# Mutations in a minibinder against a phosphotyrosine protein phosphatase I domain-containing protein

The binder covers a surface made mostly of loops, where hydrophobic side chains lie among acidic and polar ones. That surface belongs to the target, a phosphotyrosine protein phosphatase I domain-containing protein from the Parcubacteria group. All structures and binding changes described here are computed, and none has been checked by experiment.

Target sequence: MEKHKIHLLFICTANVVRSPVAASLFEKSNKYEARSAGTSLSPDFPNATAVNQELIDWADEIIVMSEKEDHHATYLSTHFDLKDKKIKVLDIPNIYIVGIPEHQATLLQILKQKLAGYLDINK

Starting binder, a helical protein of 88 residues: SVEALLEALYVLIRLGFRYSPEAAIRPVREFLTAQGFPELARRSIIAKVRFFLRQYRDATSEAERDERLREFIRNLERILRVVLRSRQ

Here is the predicted structure of the unmutated complex.
């Protein structure tokens, strides 16, 4: 029988840098299936995905980048029915931009550390 | 200098306080272009300006608006330092 994957939904603001990079860490995972979405998209990135109730319902766990600065968890609880799902906060600030290799390398390193518990299982 | 860029950007971003977000976005985009910022970096910075202006508009108290502004200015400074470093 097919193994049930645990669904991870990664949330940032624009769905351009932080949440897509986080989801990419799970592309080859046998245990987790990951998606990403944003709370406040920009017209400058039209291919980004806005968070919606269907994605919330799909998720087993919701992982957000920042509550202190971006209010990701507050946004989700205000706009959606979370059905008592837990929200984990990574505390990654909104300072990363597209197209700078230093940003991508730094962000990957931080995400691997903060998500280490999830990634160790993927070995 | 980062401080000069930050001060200039803040003057332009304040147009979004009084008028619409687009009133700030166009001058900010033009300024970043004139300063030689790459197109992807400009789009990313613009996305952050849009989010800040929404947070500022939606804030329910002066204290909240001040906090959002301080957070945004701090983050913008960090972004500008990295972008300027990467241009060398």
């Amino acid at each position: 029988m097919e193994k049930h994957k645990i669904h991870l939904l990664f949330i940032c603001t624009a769905n351009v840098v932080r949440s897509p990079v986080a989801a990419s860490l799970f592309e080859k995972s046998n245990k987790y299936e990951a998606r990403s979405a944003g709370t406040s998209l920009s017209p400058d990135f039209p291919n980004a995905t806005a968070v919606n109730q269907e994605l919330i319902d799909w998720a087993d766990e919701i992982i957000v980048m920042s509550e202190k600065e971006d209010h990701h968890a507050t946004y989700l609880s205000t706009h959606f029915d979370l059905k008592d799902k837990k929200i984990k906060v990574l505390d990654i600030p909104n300072i990363y931009i597209v197209g700078i290799p230093e940003h991508q390398a730094t962000l990957l390193q931080i995400l691997k550390q903060k998500l280490a518990g999830y990634l160790d299982i993927n070995k | 200098s980062v401080e000069a860029l930050l001060e200039a950007l803040y003057v332009l971003i304040r147009l979004g306080f009084r008028y619409s977000p687009e009133a700030a976005i166009r001058p900010v985009r033009e300024f970043l272009t004139a300063q030689g910022f790459p197109e992807l970096a400009r789009r990313s910075i613009i996305a952050k300006v849009r989010f800040f202006l929404r947070q500022y508009r939606d804030a329910t108290s002066e204290a909240e608006r001040d906090e959002r502004l301080r957070e945004f200015i701090r983050n913008l400074e960090r972004i500008l330092r990295v972008v300027l470093r990467s241009r060398q």

Each round mutates the best design so far and is compared with it.

1. Does R68H, in the binder's fourth helix, compromise binding? No, predicted binding is about the same. The arginine hydrogen-bonds to target H71, whereas the histidine only grazes it, which suggests that this bond contributes little. The starting design remains the best so far.

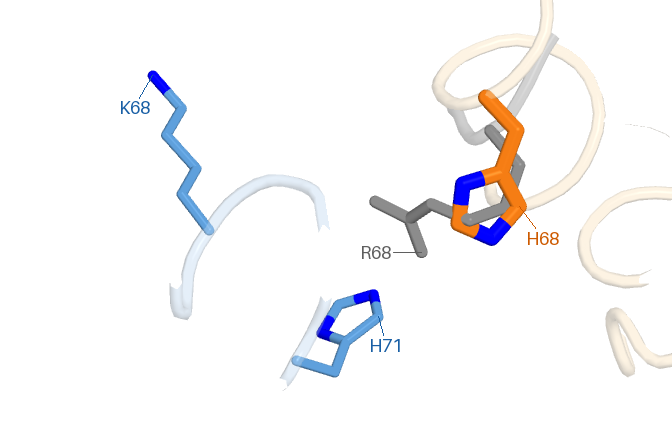
Binder R68H near target K68 and H71, with the old side chain in gray, the new one in orange and target residues in blue. Each close-up shows one of several predicted models, with close polar atoms joined by dashes; the text counts only contacts that most of the models share.

2. Is the R29S+K48M variant likely to gain or lose affinity? It is predicted to lose a great deal and is dropped. In helix 2, serine gives up the salt bridge to target D44. In helix 3, methionine lacks the amino group that bonds to target N94 and the Y96 backbone. Binder F51 also loses contact with target D70. Either mutation could be responsible.

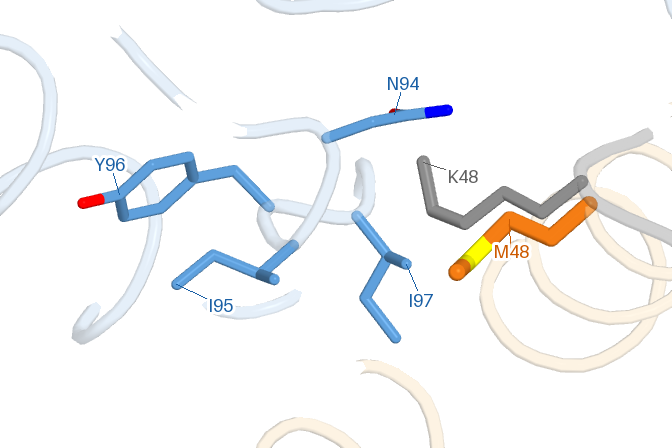
Binder K48M beside target N94, I95, Y96 and I97.

3. What consequence does S44D, in helix 3, have for binding? Predicted binding becomes stronger. Aspartate keeps serine's contact with target I97 and its hydrogen bond to the V98 backbone, and adds packing against target F45 and V98. Binder L40 and A47 now meet target F45, and binder A41 meets target I100. The larger hydrogen-bond acceptor may seat the helix more snugly between these loops. S44D is carried forward.

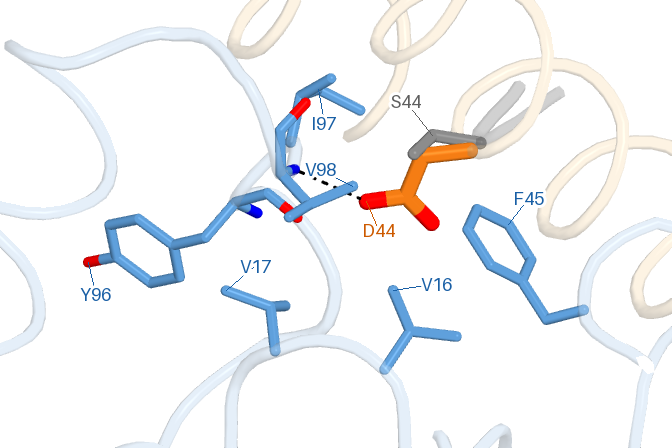
Binder S44D among target V16, V17, F45, Y96, I97 and V98.

4. Does R43Q+S86P compromise binding? Yes, modelled binding weakens, and neither mutation is kept. In helix 3, glutamine still rests against target D44 and F45 but loses arginine's backbone hydrogen bond. The salt bridges from binder R29 and R50 to target D44 also disappear. Proline removes only faint contacts with target I100 and E102, though it might disturb the end of helix 4.

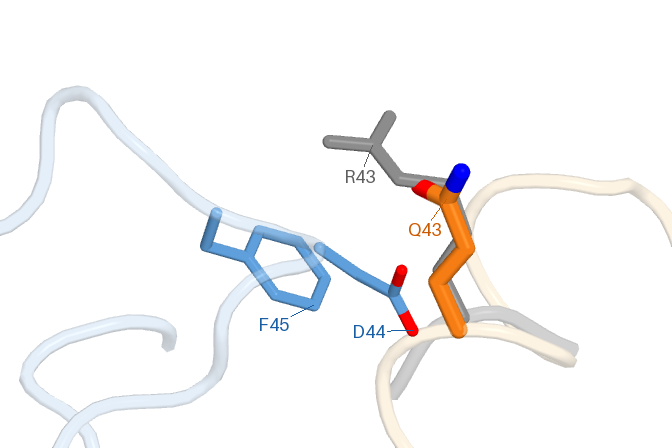
Binder R43Q beside target D44 and F45.

5. Is A41I+R43K, with both mutations in helix 3, likely to raise or lower affinity? It is predicted to raise it. Isoleucine reaches target I97 as well as the I100 that alanine touches. Lysine stays against target D44 and F45 without arginine's backbone bond, and binder R50 loses its salt bridge. Added hydrophobic packing may outweigh the losses, but neither mutation is tested alone. Both are carried forward.

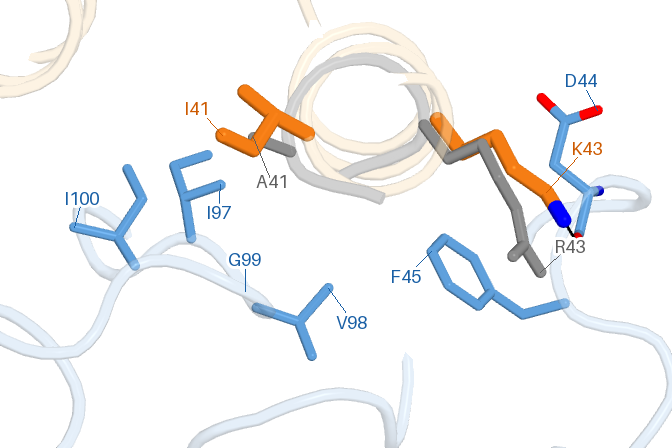
Binder A41I+R43K with target D44, F45, I97 and I100.

6. What does D44I in the binder do to binding? Computed binding becomes much weaker, so aspartate stays. Isoleucine retains only the contact with target I97, and its side chain cannot hydrogen-bond to the V98 backbone. Binder K48 also loses its packing on target I95 and I97. Despite its hydrophobic neighbours, this position appears to need a polar group.

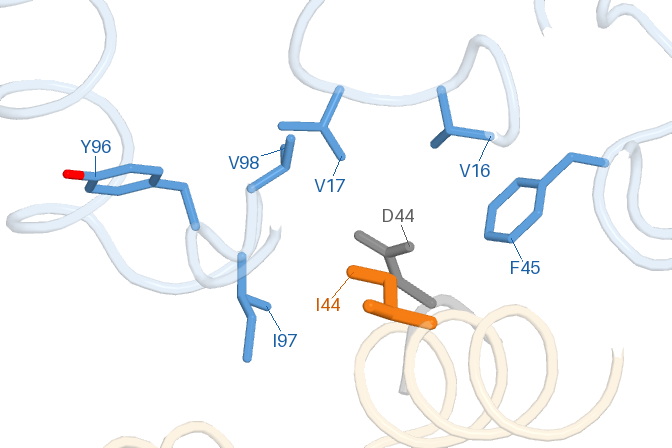
Binder D44I among target F45, Y96, I97 and V98.

7. Does F51T, in helix 3, compromise binding? Yes, predicted binding is weaker, and phenylalanine is retained. Its ring spans target T13, S40 and D70, while threonine reaches only T13. Binder Q55 also loses its bond to the target E69 backbone, although binder R68 gains one. The small side chain probably leaves this space underfilled.

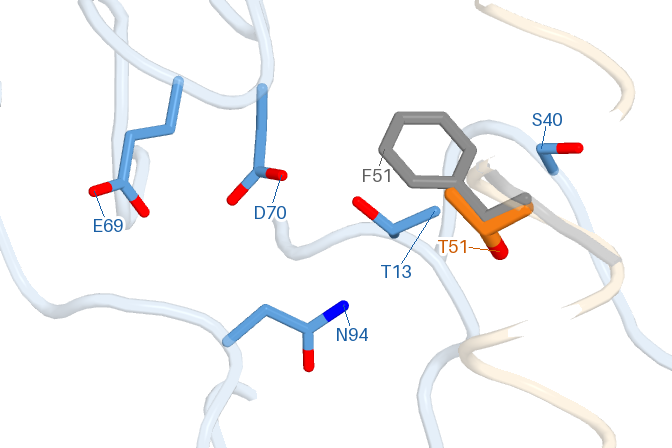
Binder F51T near target T13, S40, E69 and D70.

8. Is the I46R+Q55R variant likely to gain or lose affinity? A large loss is predicted, and both helix 3 mutations are discarded. Binder R46 forms a salt bridge to target D44, which isoleucine hardly reaches, but binder R29 loses its own. Binder R55 keeps the bond to the target E69 backbone, while contacts with target S40 and L41 are lost elsewhere. Crowding of positive charges on this helix is one possible cause.

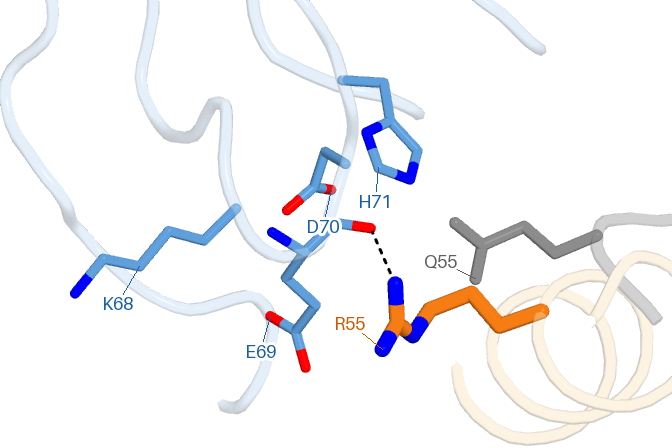
Binder Q55R beside target K68, E69, D70 and H71.

9. What consequence does L40K, in helix 3, have for binding? Essentially none is predicted. Leucine lies against target F45 and V98, and lysine keeps only V98, presumably through its hydrocarbon stem. The position seems tolerant, but the best design so far keeps leucine.

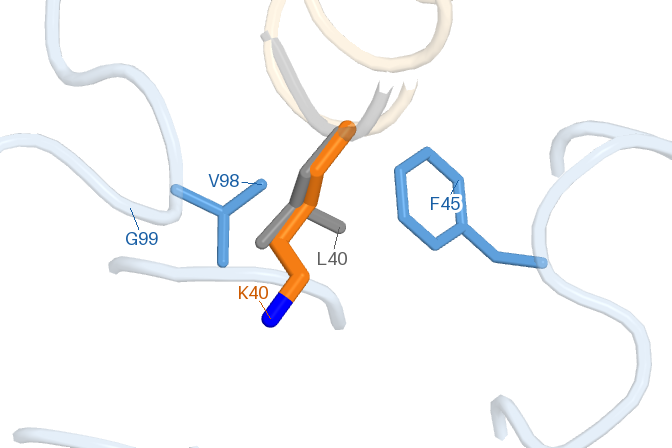
Binder L40K near target F45, V98 and G99.

10. Does F51Q+I79L compromise binding? Yes, severely in the prediction, and the pair is dropped. Glutamine hydrogen-bonds to target T13, D70 and N94 but loses the ring's packing against S40 and D70. In helix 4, leucine touches target I95 and I97 just as isoleucine does. The new polar bonds may be a poor exchange for an aromatic surface, although a cost from I79L cannot be excluded.

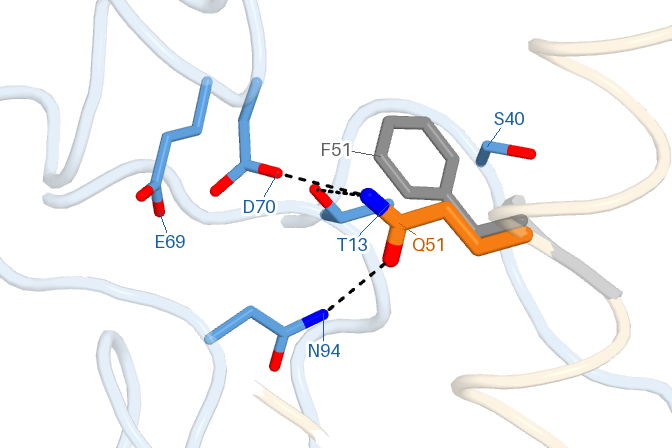
Binder F51Q among target T13, S40, D70 and N94.

11. Is F51M+R68Y likely to raise or lower affinity? It is expected to lower it sharply and is not kept. Tyrosine preserves arginine's hydrogen bond and packing with target H71, whereas methionine keeps target T13 but loses S40 and D70. Without isolating it, the contacts point to binder position 51, where hydrophobicity may not suffice without the ring's shape.

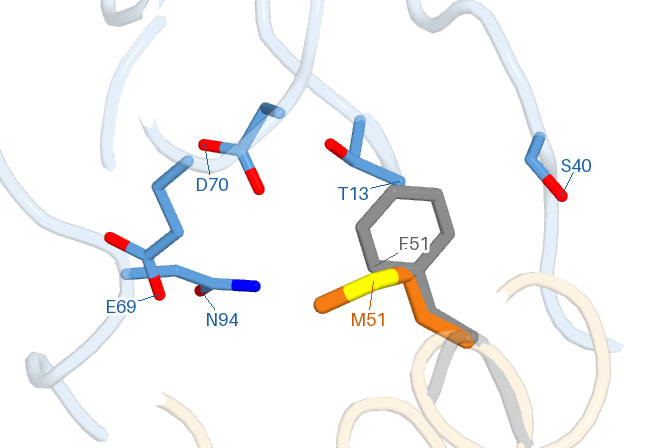
Binder F51M near target T13, S40 and D70.

12. What does D44S+R50K in the binder do to binding? Modelled binding becomes far weaker, so both are set aside. Serine here touches only target I97, losing F45, V98 and the backbone hydrogen bond. Lysine scarcely reaches target P43, against which arginine rests. This agrees with the preference for aspartate in round 3, though R50K may share the cost.

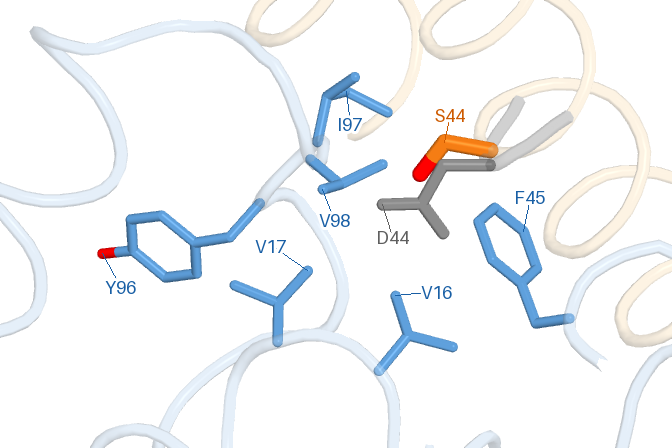
Binder D44S among target F45, Y96, I97 and V98.

13. Does R54T, in helix 3, compromise binding? No, binding is predicted to stay intact. Arginine hydrogen-bonds to target S40 and the L41 backbone, while threonine makes no lasting contact with the target. The contacts do not explain why this costs so little. With no gain, binder R54 stays.

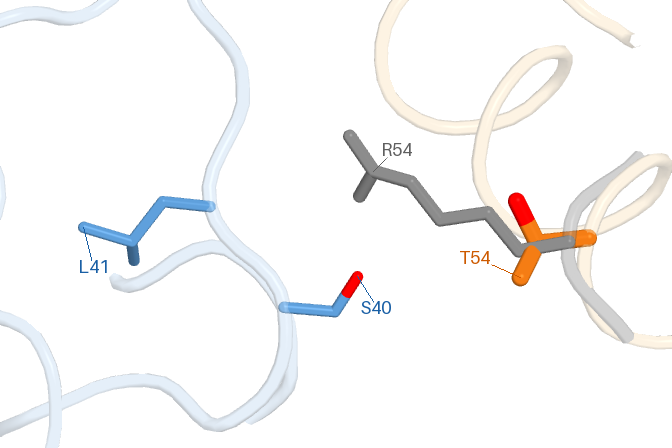
Binder R54T beside target S40 and L41.

14. Is the L12R+V82S variant likely to gain or lose affinity? It is predicted to gain. In helix 4, serine keeps valine's packing against target H103 and adds a hydrogen bond, plausibly suiting that polar ring. Binder position 12, in helix 1, has no persistent target contact before or after, but an indirect effect remains possible. Both mutations are carried forward.

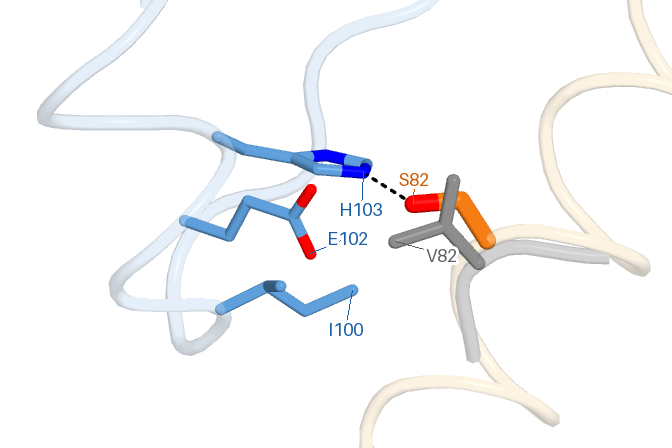
Binder V82S near target I100, E102 and H103.

15. What consequence does R68W have for binding? Computed binding is about unchanged. Arginine here only brushes target K68 and H71, while tryptophan lies across target E69, D70 and H71. Binder Q55 loses its bond to the target E69 backbone, which may offset the extra packing. The mutation is not adopted.

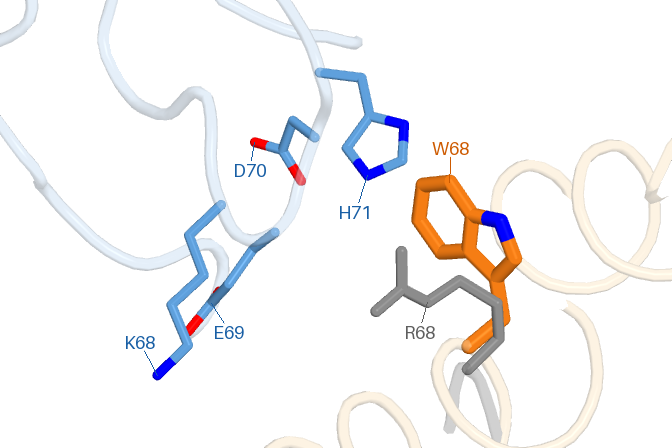
Binder R68W beside target K68, E69, D70 and H71.

16. Does A47I+K48Y, in helix 3, compromise binding? Yes, predicted binding falls steeply, and neither is kept. Isoleucine presses against target A14, V16, S42 and F45, where alanine makes little contact. Tyrosine still touches target N94 but loses lysine's hydrogen bonds and its packing on target I95 and I97. Those losses may be the cause, or the added bulk may displace the helix.

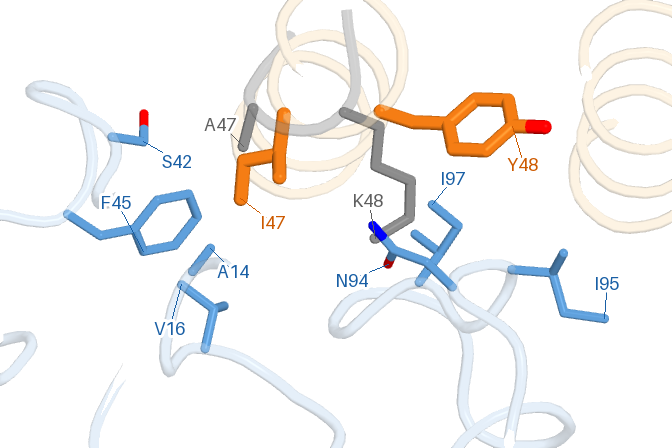
Binder A47I+K48Y with target A14, V16, S42, F45, N94, I95 and I97.

The best design overall comes from round 14. It carries L12R+A41I+R43K+S44D+V82S and is predicted to bind far better than the start, with a confidently modelled interface.

Final sequence: SVEALLEALYVRIRLGFRYSPEAAIRPVREFLTAQGFPELIRKDIIAKVRFFLRQYRDATSEAERDERLREFIRNLERILRSVLRSRQ

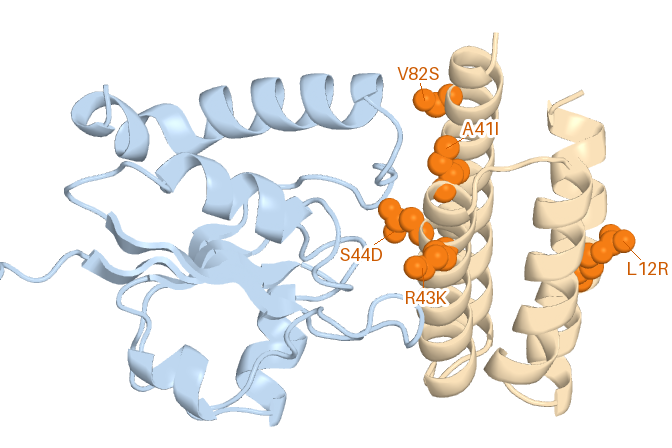
The whole final complex, with the target in pale blue, the binder in pale orange and side chains that differ from the start as orange spheres.

The predictions favor a binder anchored by helix 3. The clearest preferences are aspartate at binder position 44, bonding to the target V98 backbone, and phenylalanine at 51, spanning target T13, S40 and D70. Paired mutations also suggest keeping lysine at binder position 48 for target N94 and the Y96 backbone. With the same caution, they support a larger hydrophobic side chain at 41 for target I97 and I100, a small polar one at 82 for target H103, and a salt bridge from binder R29 to target D44.

Binder positions 40, 54 and 68 tolerate the replacements tried. The predictions disfavor losing the polar groups at binder positions 44 and 48, giving up the ring at 51, or adding bulk or positive charge to helix 3 at the expense of existing contacts.